Minibinder variants against a putative archaeal methyltransferase H

The binder covers a patch of helices and adjoining loops on the putative ribosomal RNA large subunit methyltransferase H from a Euryarchaeota archaeon. This surface mixes methionines and tyrosines with charged side chains. The binder is a helical protein of 74 residues that meets it mainly through helices 2 and 3. All structures here are models, and every statement about binding is a prediction drawn from them, not a measurement.

Target sequence: MARVVVHLHGKPKDVGARNMIEMYAQRISSYGAGVVFHPGRQTALQFEERINSIDGDVMILDEAGQQMTSMEFAGVIQGTTISGRTLNLIVGPADGFSPSIKDRFSSISLSMMTYPHEMAATMLLEQVYRAYEINRGSPYHRE

Starting binder sequence: SERLRKEYKKKKKEFKKLLEEAKPLLSDIHVDFYQFLIEYIQRLIDKGASEKTVKALEFALDRALRKEKNGEPV

Folding the sequences together gives this model.
Amino acid sequence: MARVVVHLHGKPKDVGARNMIEMYAQRISSYGAGVVFHPGRQTALQFEERINSIDGDVMILDEAGQQMTSMEFAGVIQGTTISGRTLNLIVGPADGFSPSIKDRFSSISLSMMTYPHEMAATMLLEQVYRAYEINRGSPYHRE
Amino acid sequence: SERLRKEYKKKKKEFKKLLEEAKPLLSDIHVDFYQFLIEYIQRLIDKGASEKTVKALEFALDRALRKEKNGEPV
């Protein structure tokens, strides 16, 4: 049972982004986290319908969301270990989330938001990896 | 565009210098992440991305690298 699941709309087209996302996905799998690629041919509405039915807690990645430091985000990730509830982190489709999704779910804004969704996805996975490294006391993060 | 490509050539050198300066504070994986971002912007320019998109990414990357160099949270 994954503690943290990152949800992406489609697979990255950029080979470099795909390689980085796959590398981080492999690394976080050892911590009990996972990545779900929703079919790219799904419309934004279909993708959002899937998100509305996800089991567990949901946070969307949105530019206007709550800004968190890496330490604050690591605290959120650590909370999933304590609660035992799955945290679902959603990277929006290329055109962003509808107002209904933004109104329903909490949102986060990491310190580096990219305009292309592939870059946002890669950044989110790096931050998830960093959070687990922080929580285990790894030197990956300098605190 | 050709103008964006020429401008990014200069900015890319600046990013690489900032990354080298930040490198002692970063793990190898984190260095690879920033190298990916630097090259990703190049690929967007080569594919005809708008100036607005490119400049926004440059600003975000510049800010992140300067914070990394200073040991600040990104």

Mutations always refer to the binder. Each variant is made from the running best, initially the starting design, and compared with it.

1. F33V changes a helix 2 phenylalanine that lies against target M20, T122, M123 and E126. The variant ranks lower and is set aside. Valine keeps target M123 and E126 and adds Y24, but no longer reaches M20 or T122. Nearby contacts shift, and binder L25 loses its backbone hydrogen bond to target R142. A small branched side chain probably cannot span the helical surface that the ring covers.

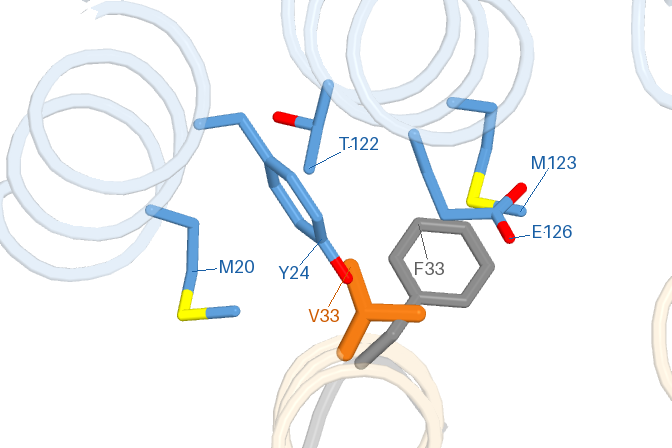
F33V beside target M20, Y24, T122, M123 and E126, with the old side chain in gray, the new one in orange and target residues in blue. Throughout, dashed lines are the polar contacts of just the one model drawn; the text goes by what most predictions agree on, which may be fewer bonds.

2. D32S+G71E alters a helix 2 aspartate that grazes target M20 and a loop glycine that grazes target R142. Computed binding is essentially unchanged, so the starting design stays. Serine settles against target M20, while the glutamate finds no lasting partner. Both positions look peripheral, although opposing effects could cancel.

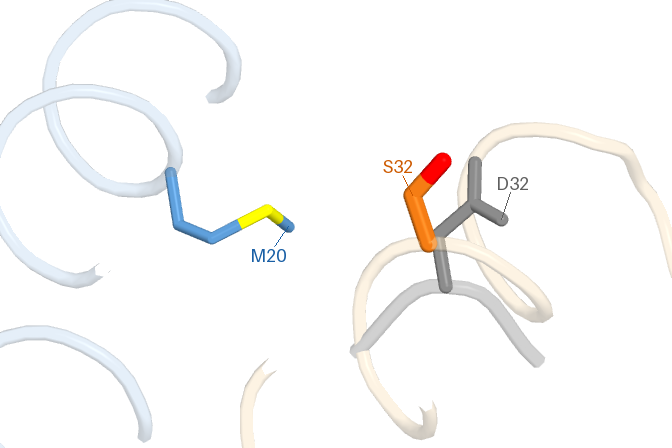
D32S beside target M20.

3. F36L+A60Y replaces a helix 2 phenylalanine touching target G16, A17, M20 and T122, and a helix 3 alanine touching target M112. The pair is predicted to bind more tightly and becomes the running best. Leucine trades target T122 for M119, and the tyrosine rests on target M123. Binder A56 also gains target Y115, and binder P73 gains target R142. An aromatic ring against methionine is a plausible source of the gain, but neither mutation is tested alone.

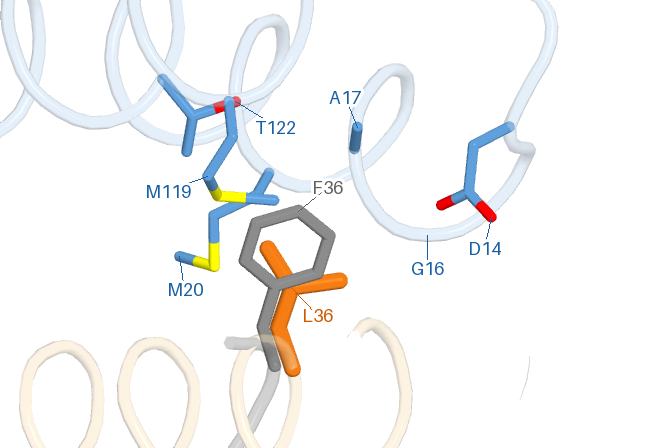
F36L among target D14, G16, A17, M20, M119 and T122.

4. L36M+R43V changes the leucine lying on target G16, A17, M20 and M119, along with the helix 2 arginine that forms a salt bridge with target D14. Computed binding drops sharply, and the pair is not kept. The binder cannot be placed reliably, leaving no new contacts to interpret. Valine cannot pair with aspartate, so losing the salt bridge is a reasonable suspect, though the methionine may contribute.

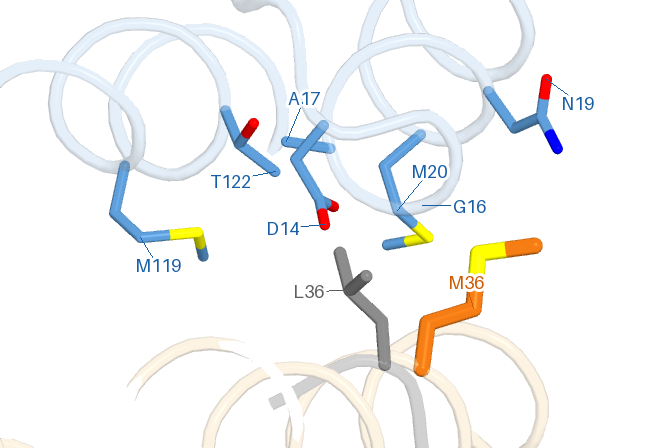
L36M with nearby target residues, including G16, A17, M20 and M119.

5. I29W puts tryptophan early in helix 2, where isoleucine contacts target M23, Y24 and R27. This variant ranks far worse, and isoleucine stays. Tryptophan retains target M23 and R27 but loses Y24. Farther away, binder Y40 loses target P116 and binder P73 loses target R142. The bulky indole may fit poorly enough to shift the whole binder.

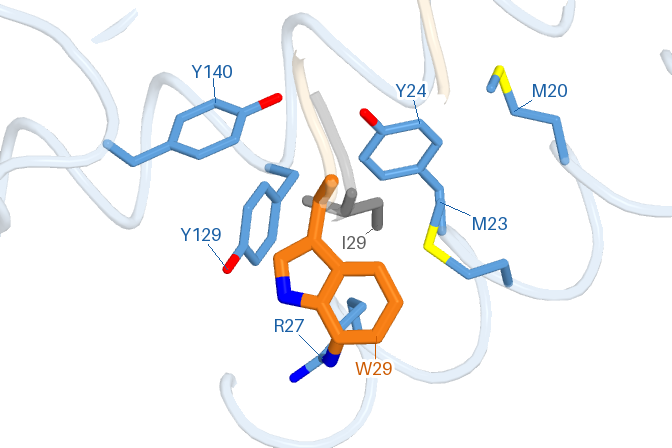
I29W among target M20, M23, Y24, R27, Y129 and Y140.

6. L36N puts a polar amide in place of the leucine that meets target G16, A17, M20 and M119. The ranking hardly moves, and the running best keeps leucine. Asparagine holds only the contact with target M20. The wider nonpolar contact of leucine therefore seems to add little at this position.

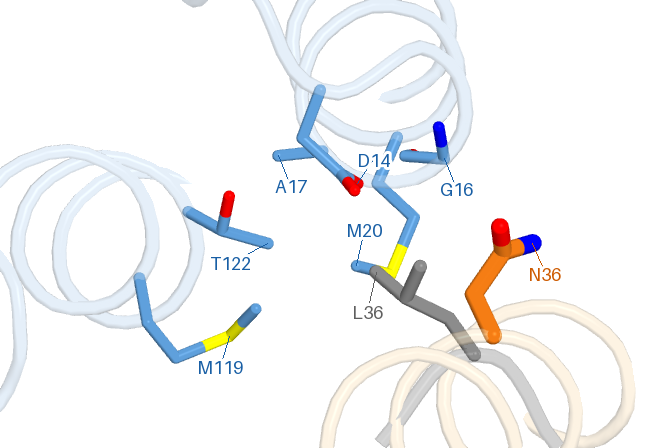
L36N near target D14, G16, A17, M20, M119 and T122.

7. E72D shortens an acidic residue in the binder's tail that only brushes target R142. Predicted binding stays level, and the mutation is not carried forward. Aspartate brushes the same arginine. With the charge preserved and the contact marginal, the target probably sees little difference.

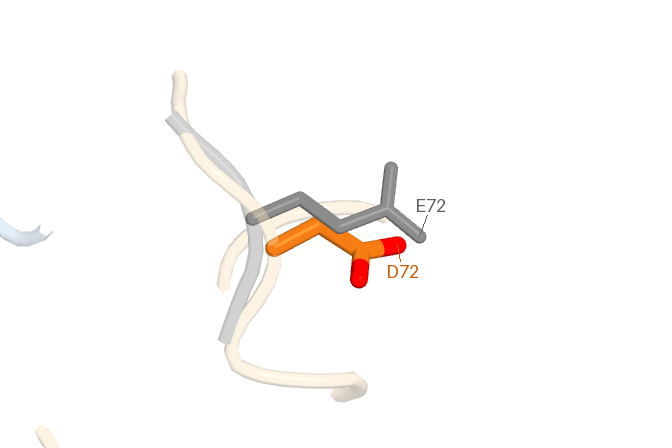
E72D, with no target residue close enough to be drawn.

8. H30K+L57N replaces a helix 2 histidine that hydrogen bonds to target R130 and leans on Y140, and a helix 3 leucine that covers target Y115 and P116. The variant is predicted to bind much more weakly and is dropped. No dependable arrangement of the complex emerges. Lysine could be repelled by target R130, and asparagine could leave a polar group against nonpolar rings, but the two effects cannot be separated.

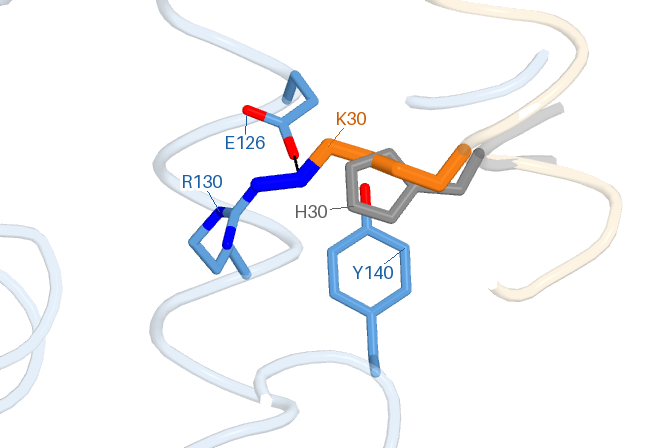
H30K beside target E126, R130 and Y140.

9. L36I+L57F changes two leucines, the first on target G16, A17, M20 and M119, the second on target Y115 and P116. Together the mutations are expected to hurt, so both leucines remain. Isoleucine keeps only target G16 and M20, while phenylalanine adds target M112 and M119. Binder Y60 gains target M112 and binder E68 forms a salt bridge with target R130, but binder A56 and P73 lose target Y115 and R142, respectively. The interface seems to rearrange without fitting better, and this pair alone cannot show which mutation is responsible.

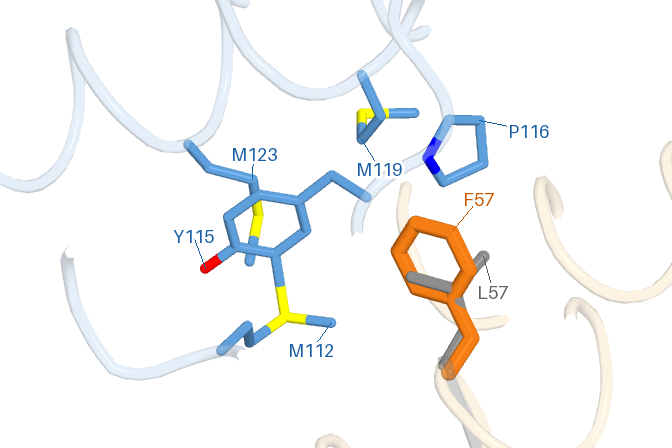
L57F among target M112, Y115, P116, M119 and M123.

10. H30Q substitutes glutamine for the histidine that hydrogen bonds to target R130 and rests against Y140. Computed binding rises by a large margin, making this the running best. Glutamine stays on target Y140 without the bond to R130. Binder Y40 gains target A17 and M20 while losing P116, binder L57 gains target M119, and binder F33 loses target E126. These contacts do not readily explain so large a gain. A flexible, neutral amide may let helix 2 seat more comfortably.

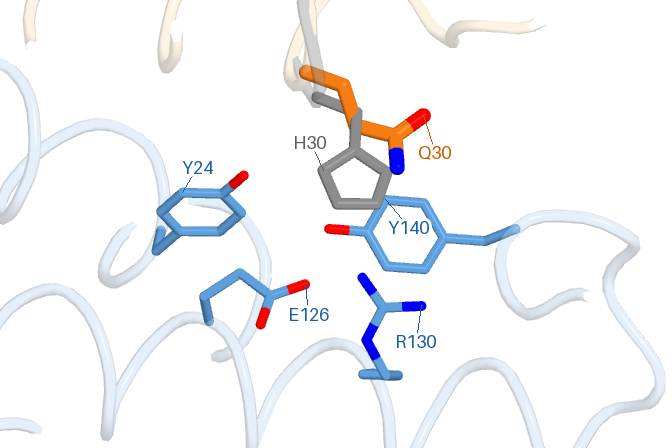
H30Q among target Y24, E126, R130 and Y140.

11. L37I moves the branch point of a helix 2 side chain that touches target M119. The variant ranks higher and is carried forward as the running best. Isoleucine meets the same methionine, but binder Q30 now hydrogen bonds to the backbone of target Y140, and binder I29 and D32 gain target M20. Binder D32 and L36 lose target M23, and binder Y40 loses target A17. The benefit may come from a small adjustment in how the whole helix lies.

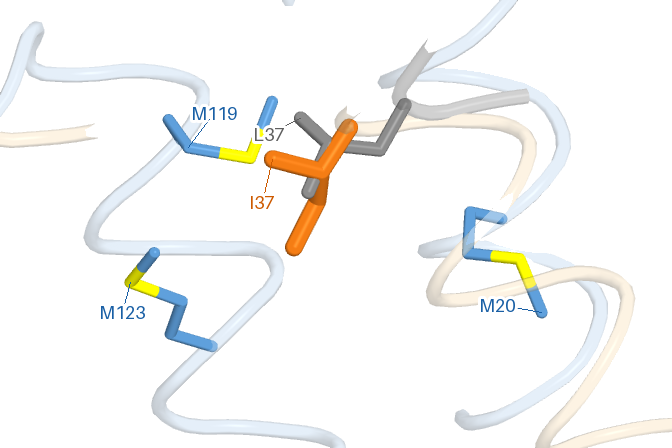
L37I beside target M20, M119 and M123.

12. V74I enlarges the binder's last residue, which has only glancing contact with target S70 and H141. There is no appreciable change in rank, and valine stays. Isoleucine lies against target R130, but a contact made from a presumably mobile chain end may be worth little.

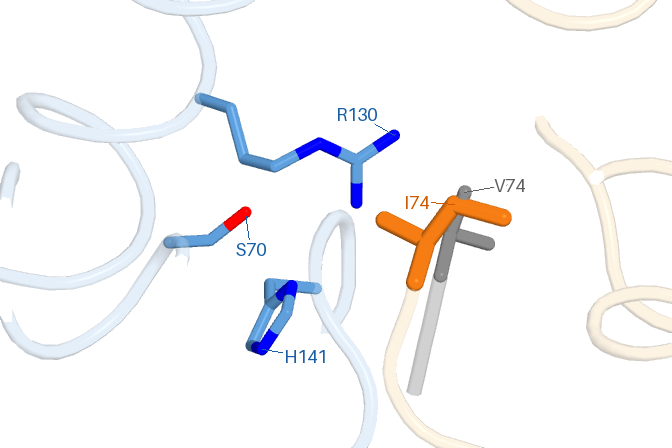
V74I near target S70, R130 and H141.

13. L57F, now alone, replaces the leucine over target Y115 and P116. Computed binding goes down, and leucine is retained. Phenylalanine keeps both partners and reaches target M119, while binder I37 loses that methionine. Binder P73 also gains target R142. The ring appears to crowd a space that helix 2 already serves, and its bulk could also account for the loss in variant 9.

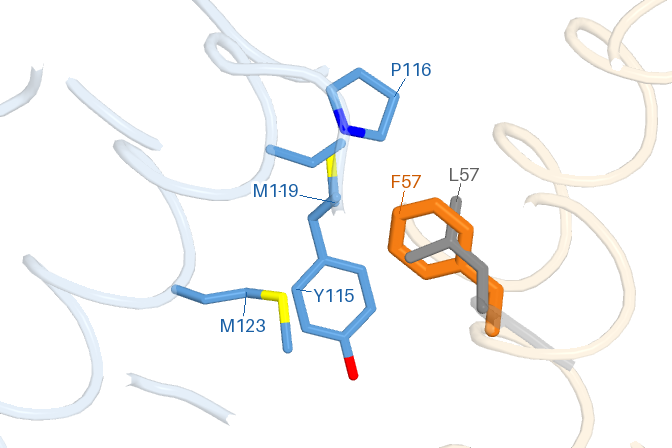
L57F beside target Y115, P116, M119 and M123.

14. T53I makes a helix 3 threonine that touches target P116 fully nonpolar. The variant ranks alongside the running best and is not adopted. Isoleucine touches the same proline and nothing new, suggesting that either branched side chain is adequate and the hydroxyl is dispensable.

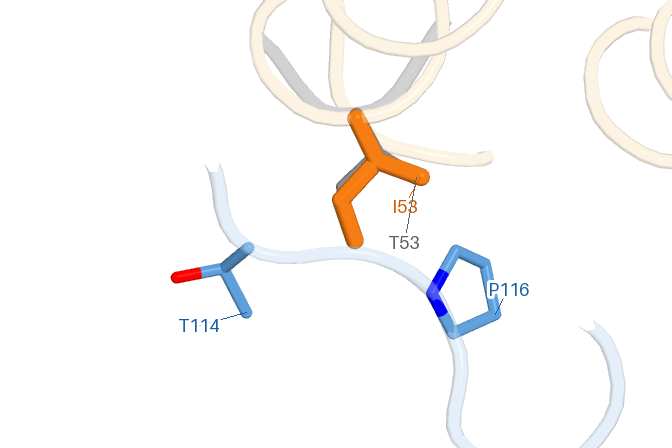
T53I beside target T114 and P116.

15. S27V changes a serine in the loop before helix 2 that skims target Y140. It is expected neither to help nor to hurt, so serine stays. Valine makes fuller contact with the tyrosine, but extra nonpolar contact at this edge apparently brings no net benefit.

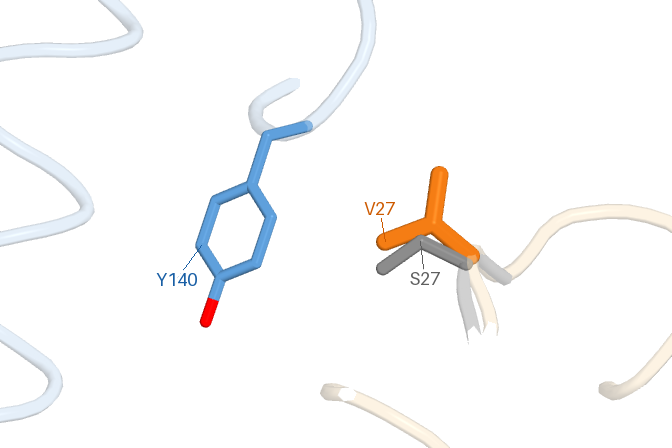
S27V beside target Y140.

16. L57F+F59W enlarges two helix 3 residues, the leucine on target Y115 and P116 and the phenylalanine on target M113. Weaker binding is predicted, and the running best stands. Tryptophan remains on target M113. Binder F57 again reaches target M119 as binder I37 loses it, and binder A56 loses target Y115. The resemblance to variant 13 suggests that L57F is enough to explain the loss, with no sign of a rescue by F59W.

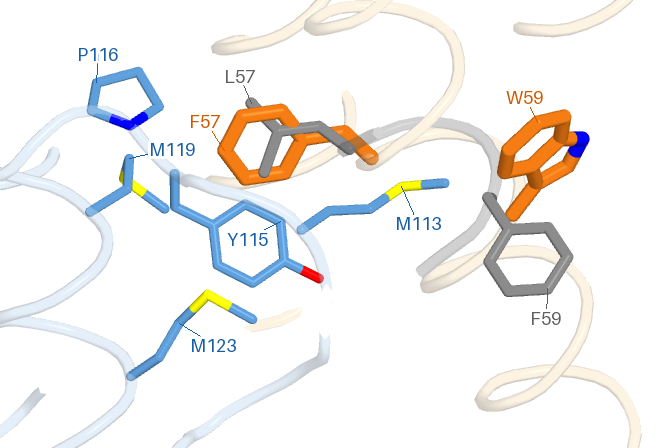
L57F+F59W among target M113, Y115, P116, M119 and M123.

The best design overall is variant 11, which carries H30Q+F36L+L37I+A60Y. It ranks far higher than the starting design, and its interface is predicted with confidence.

Final binder sequence: SERLRKEYKKKKKEFKKLLEEAKPLLSDIQVDFYQLIIEYIQRLIDKGASEKTVKALEFYLDRALRKEKNGEPV

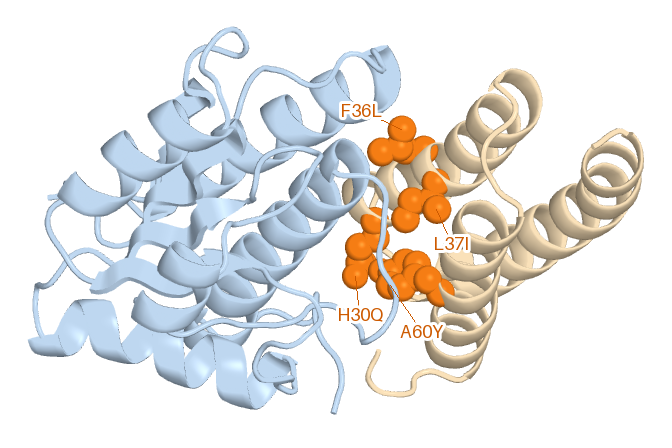
The whole final complex, with the target in pale blue, the binder in pale orange and the side chains that differ from the start as orange spheres.

For this target, the predictions favor a closely fitted nonpolar face on binder helix 2. Isoleucine suits position 29, against target M20, M23, Y24 and R27. Phenylalanine suits position 33, spanning target M20, T122 and M123, and isoleucine is preferred over leucine at 37, against target M119. On helix 3, they favor leucine at 57, over target Y115 and P116. Tyrosine at 60, on target M123, is supported only jointly with leucine at 36, a position that also tolerates asparagine.

Among polar contacts, the clearest predicted preference is for glutamine at binder position 30, beside target Y140. The final model also has salt bridges from binder R43 to target D14 and from binder E68 to target R130, and a hydrogen bond from binder Y40 to target E118, although none is tested in isolation.

The predictions argue against shrinking binder position 33 to valine and against placing large rings at 29 or 57. They also strongly disfavor L36M+R43V and H30K+L57N as pairs. The mutations tried at 27, 32, 53, 71, 72 and 74 leave computed binding about where it is, so side-chain shape along the central helical face appears to matter more than added contact at the edges.